# Designing a nanobody against a DUF4298 protein

The target is a DUF4298 domain-containing protein from Chloroflexota.

Target sequence: MTTMAVYEALKNAFANEEQLEQSLSKLLRFKLDEHHLRLRQYESELAEFEDRYGMASDVMNEKFEAGELGDAMDFFEWSGLFVLSQYLRRKIERLEKGQ

Starting nanobody (both chains numbered sequentially): QVQLVESGGGLVQAGGSLRLSCAASGSISSILSEGWYRQAPGKQRELVATINKNGRTAYADSVKGRFTISRDNAKNTVYLQMNSLKPEDTAVYYCRHIEVEDYNPYDYWGQGTQVTVSS

All structures and binding outcomes here are computed rather than measured.

## CDR3 and the edge of CDR2

Problem: What does Val100→Ile in the nanobody's CDR3 do to the starting design?

Solution: It is predicted to improve binding, and this variant becomes the template, the best design so far. Both side chains rest against target Tyr87, and the extra carbon may fit the ring more closely. Binder Arg56 loses a hydrogen bond to the backbone of target Gly70.

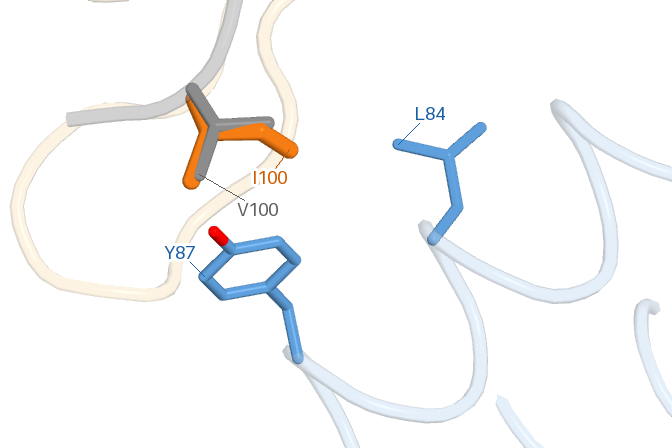
Val100→Ile beside target Leu84 and Tyr87, with the old side chain gray, the new one orange and target residues blue. Only one of the repeated predictions is pictured each time, with dashes for its possible hydrogen bonds; only those that persist from model to model count as bonds in the text.

Problem: How does Asn54→His in CDR2 compare with the template?

Solution: Predicted affinity is about the same, so the template stays. Asparagine makes no consistent contact here, whereas histidine hydrogen-bonds to target Glu65, and binder Arg56 regains its bond to target Gly70. Exposed hydrogen bonds compete with water, which may limit their value.

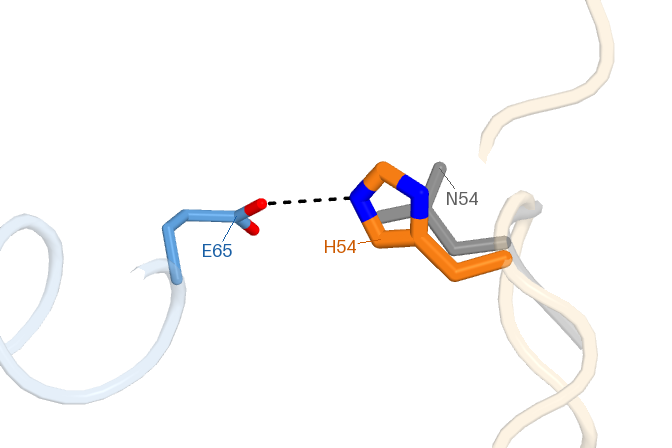
Asn54→His with target Glu65.

Problem: What follows from Tyr103→Glu in CDR3?

Solution: Predicted affinity rises, making this the template. Tyrosine lay against target Tyr87, Arg90, Lys91 and Arg94. Glutamate gives up that packing but hydrogen-bonds through its backbone to Arg94, as binder Asn104 also gains a bond to that arginine. Binder Leu32 loses contact with target Leu84. An acid suits this basic patch, but no salt bridge appears, so the loop's new hydrogen bonds may matter more than charge.

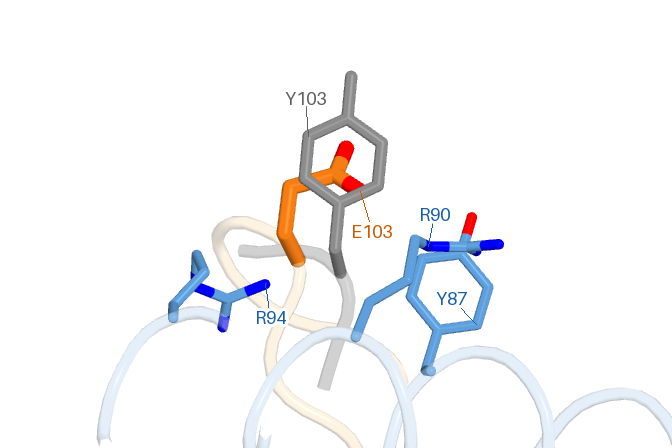
Tyr103→Glu near target Tyr87, Arg90 and Arg94, with the old binder laid onto the new pose.

Problem: What is the effect of Ile100→Trp in CDR3?

Solution: The variant is a far poorer predicted binder and is dropped. Tryptophan reaches beyond target Tyr87 to Leu84 and Leu88. However, binder Glu103 and Asn104 lose their bonds to target Arg94, and binder Pro105 leaves Tyr87. The bulky ring probably displaces the rest of the loop.

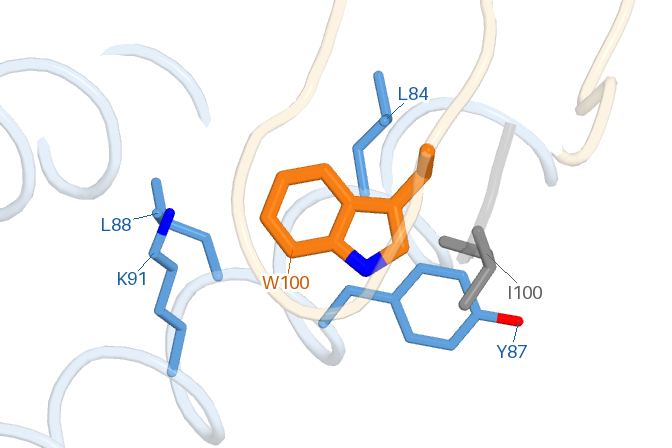
Ile100→Trp among target Leu84, Tyr87, Leu88 and Lys91.

Problem: How does Asn54→His in CDR2 fare now that the template carries Glu103?

Solution: Predicted binding is again essentially unchanged, and Asn54 stays. Histidine turns a faint contact with target Glu65 into a hydrogen bond, which seems to add little in either background.

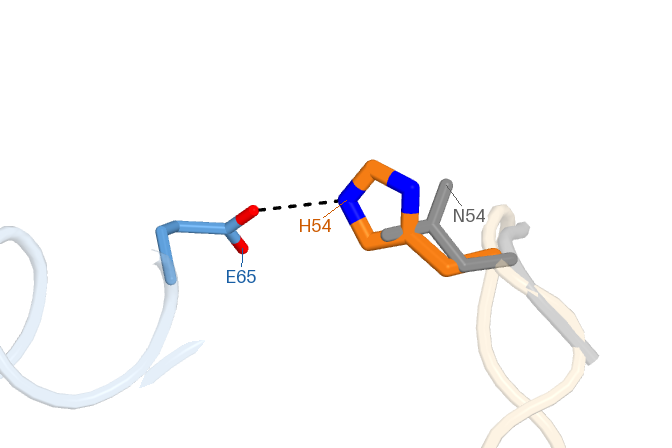
Asn54→His beside target Glu65.

## Around target Leu84, Tyr87 and Met73

Problem: What happens with Pro105→Phe in CDR3?

Solution: Predicted affinity holds level, and proline is kept. Proline sits against target Tyr87, Leu88 and Lys91, while phenylalanine meets Leu84 and Leu88. Both hydrogen bonds to target Arg94 disappear, but binder Glu103 now packs against it and forms a salt bridge, possibly offsetting the loss.

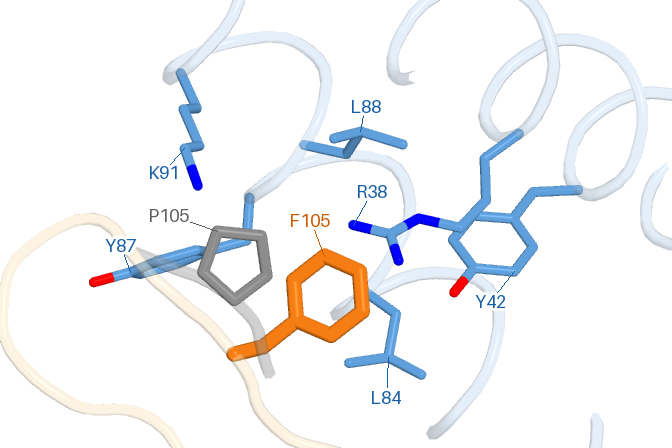
Pro105→Phe with target Arg38, Tyr42, Leu84, Tyr87, Leu88 and Lys91.

Problem: What does Tyr106→Phe in CDR3 do?

Solution: It is expected to make little difference, so the template stands. Either ring only grazes target Leu84, and the hydroxyl has no evident role at the interface.

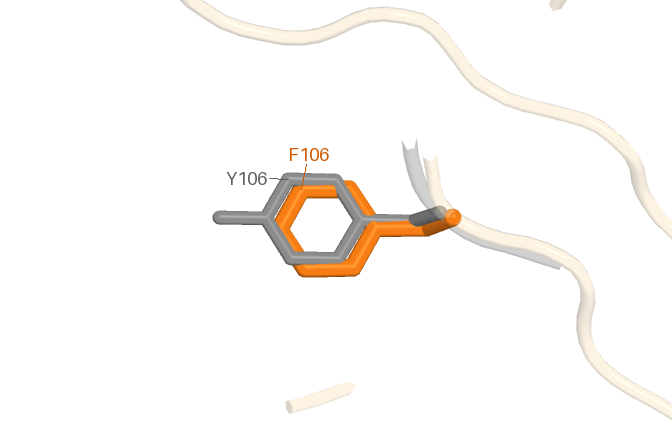
Tyr106→Phe, with no target residue close enough to be drawn.

Problem: How does Ile100→Met in CDR3 compare?

Solution: Predicted affinity decreases, and isoleucine stays. Methionine still touches target Tyr87, but binder Leu32 loses target Val83, binder Pro105 trades target Leu88 for Leu84, and binder Glu103 loses its bond to target Arg94. Compact, branched isoleucine may brace the loop better than a longer, flexible chain.

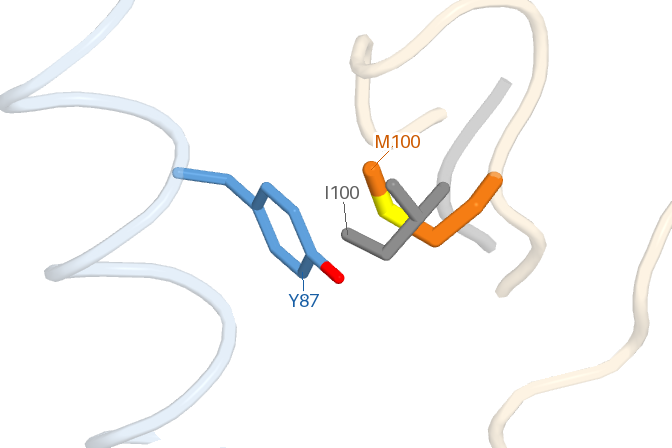
Ile100→Met against target Tyr87.

Problem: What comes of Tyr59→Phe in CDR2?

Solution: The variant is a comparable predicted binder and is not adopted. Both rings make only marginal contact with target Met73. Binder Ile100 picks up target Val83, without a clear benefit.

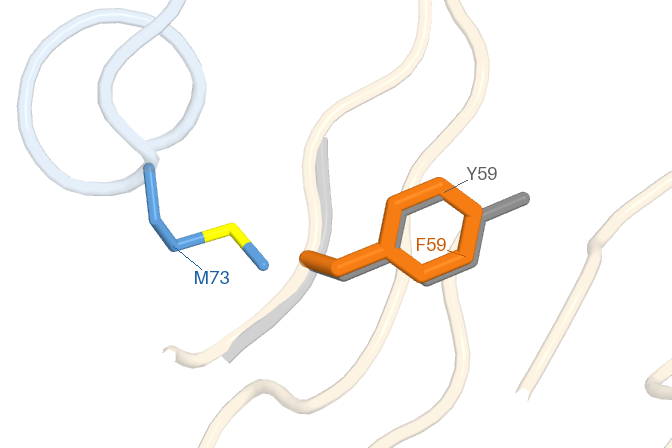
Tyr59→Phe near target Met73.

## The three loops, from target Phe64 to Arg94

Problem: What is the result of Leu32→His in CDR1?

Solution: Predicted affinity increases, and the variant becomes the template. Histidine contacts target Val83 just as leucine did. The gains are in CDR3, where Ile98, Ile100 and Pro105 now meet target Gly80, Val83 and Leu84, respectively. The flat ring may let the neighboring loop settle closer to the helix.

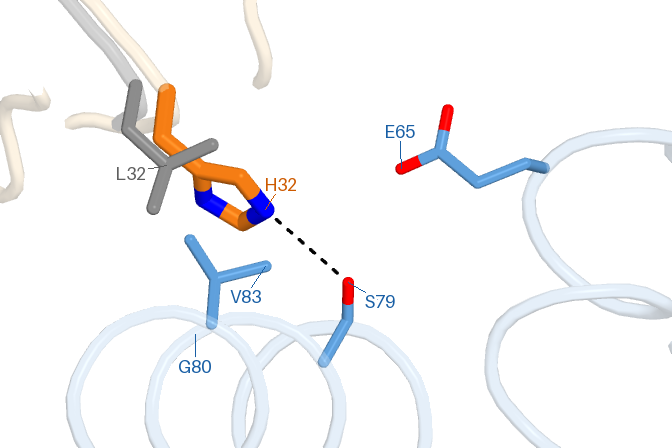
Leu32→His with target Glu65, Ser79, Gly80 and Val83.

Problem: How does Glu103→Phe in CDR3 fare?

Solution: Predicted binding hardly moves, so Glu103 remains. Phenylalanine keeps the backbone hydrogen bond to target Arg94 and adds packing on target Tyr87. Negative charge therefore seems dispensable here, and the position of the backbone may count for more.

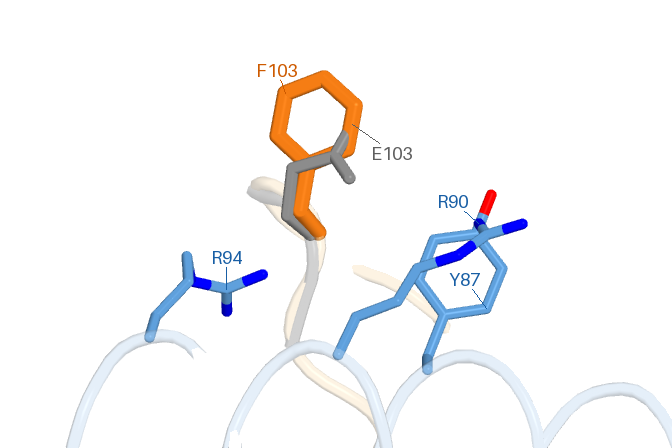
Glu103→Phe near target Tyr87, Arg90 and Arg94.

Problem: What does Arg56→Leu in CDR2 change?

Solution: Predicted affinity stays roughly where it was, and the template is retained. Arginine packs against target Phe64 and Phe76, hydrogen-bonds to the Phe64 backbone and forms a salt bridge with target Asp71. Leucine keeps only the Phe76 contact, and binder Asn104 slips off target Lys91. Arginine's polar contacts may barely repay the cost of shedding water.

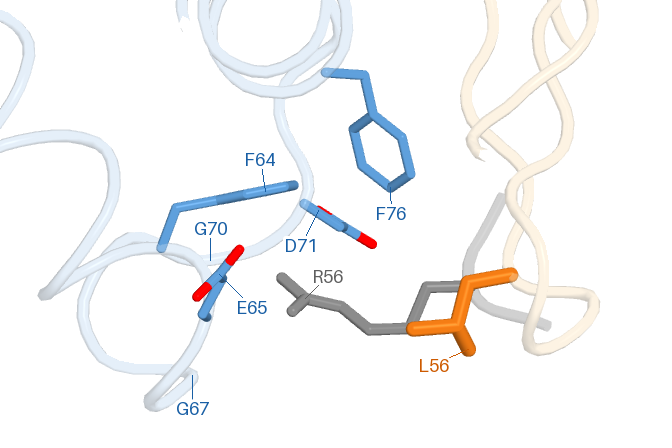
Arg56→Leu with target Phe64, Glu65, Gly67, Gly70, Asp71 and Phe76.

Problem: What is the effect of Asn104→Lys in CDR3?

Solution: It is predicted to impair binding and is discarded. Asparagine lies against target Lys91 and hydrogen-bonds to Arg94, whereas lysine meets target Tyr87 instead. Binder Ile100 loses target Val83 and Tyr87, and binder Glu103 loses its Arg94 bond. A positive charge beside this basic patch plausibly pushes the loop out of place.

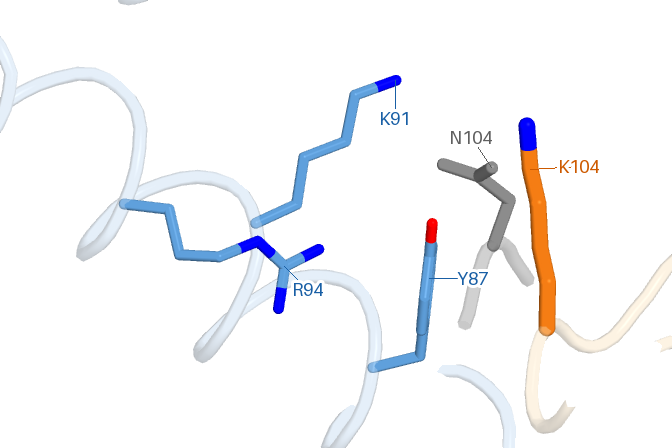
Asn104→Lys near target Tyr87, Lys91 and Arg94.

## The base of CDR3 and its CDR1 neighbor

Problem: What follows from Asp107→Trp in CDR3?

Solution: Predicted affinity falls sharply, so aspartate is kept. Both residues touch target Leu84, but only aspartate hydrogen-bonds to target Tyr42. The bonds from binder Glu103 and Asn104 to target Arg94 also vanish, suggesting that a small polar anchor here positions the whole loop.

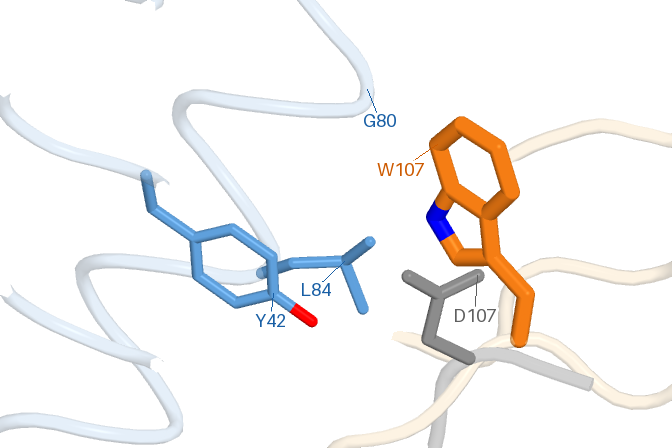
Asp107→Trp with target Tyr42, Gly80 and Leu84.

Problem: How does His32→Ile in CDR1 compare?

Solution: It is expected to hurt binding, and histidine stays. The contact with target Val83 persists, but binder Pro105 loses target Leu84. Leucine, isoleucine and histidine all reach Val83, so that contact cannot explain the preference; an indirect effect on CDR3 is possible.

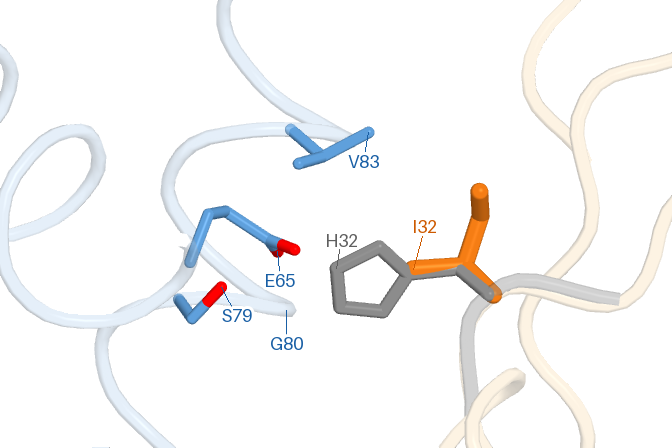
His32→Ile with target Glu65, Ser79, Gly80 and Val83.

Problem: What happens with Arg96→Tyr at the start of CDR3?

Solution: The variant is a much poorer predicted binder and is set aside. Arginine only brushes target Leu81 and Leu84, and tyrosine makes no lasting contact. Yet binder Glu103 and Asn104 lose their bonds to target Arg94, and Asn104 leaves target Lys91. New hydrogen bonds from binder Tyr37, Asp102 and Glu103 to target Glu77, Arg94 and Lys91, respectively, do not compensate. Arg96 may support the loop's shape.

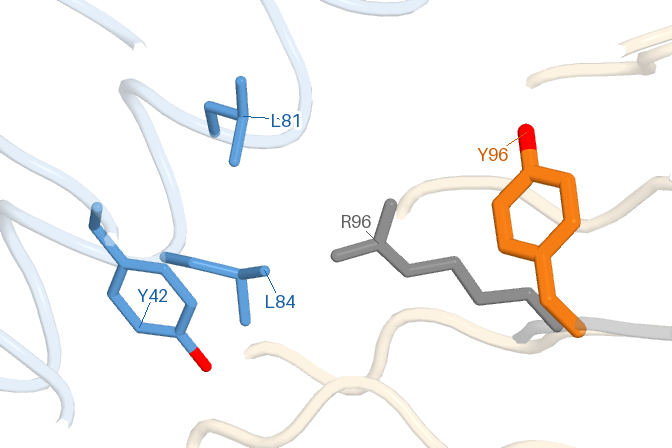
Arg96→Tyr near target Tyr42, Leu81 and Leu84.

## The whole interface

The best design carries Leu32→His/Val100→Ile/Tyr103→Glu. It is a far better predicted binder than the starting nanobody, although confidence in its modelled interface is moderate.

Final sequence: QVQLVESGGGLVQAGGSLRLSCAASGSISSIHSEGWYRQAPGKQRELVATINKNGRTAYADSVKGRFTISRDNAKNTVYLQMNSLKPEDTAVYYCRHIEIEDENPYDYWGQGTQVTVSS

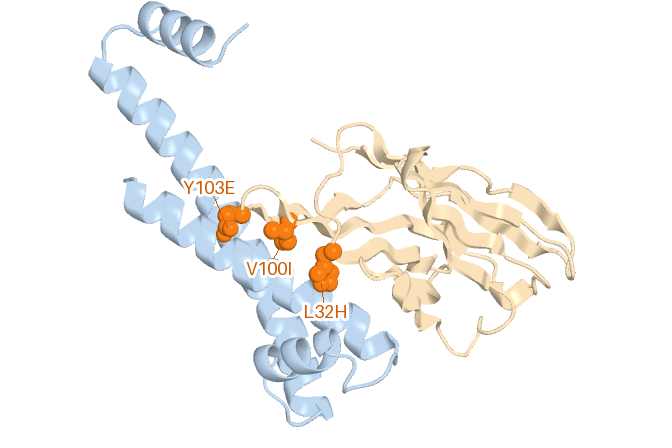
The final complex, with the target pale blue, the binder pale orange and side chains that differ from the start as orange spheres.

## What this target wants from a binder

The predictions favor close packing along the target helix bearing Gly80, Val83, Leu84, Tyr87 and Leu88, supplied by binder Ile98, Ile100, Pro105 and His32. Position 100 does best with a medium, branched hydrophobic side chain, and position 32 prefers histidine to leucine or isoleucine. Position 105 also accepts phenylalanine.

Polar contacts flank this patch. The predictions favor small, neutral Asn104 beside target Lys91 and Arg94, and Asp107 bonded to target Tyr42. At binder position 103, glutamate and phenylalanine serve similarly, each with a backbone bond to Arg94.

Binder Leu47, Thr50, Asn52 and Ala58 cover a second patch at target Met73, Phe76 and Glu77, though none was varied. Nearby, binder position 56 accepts arginine or leucine against Phe76, while the substitutions tried at 54 and 59 change little.

The predictions disfavor tryptophan at binder positions 100 and 107, methionine at 100, lysine at 104 and tyrosine at 96. Each disturbs CDR3 contacts beyond its own position, so a substitution is best judged by what happens to the whole loop.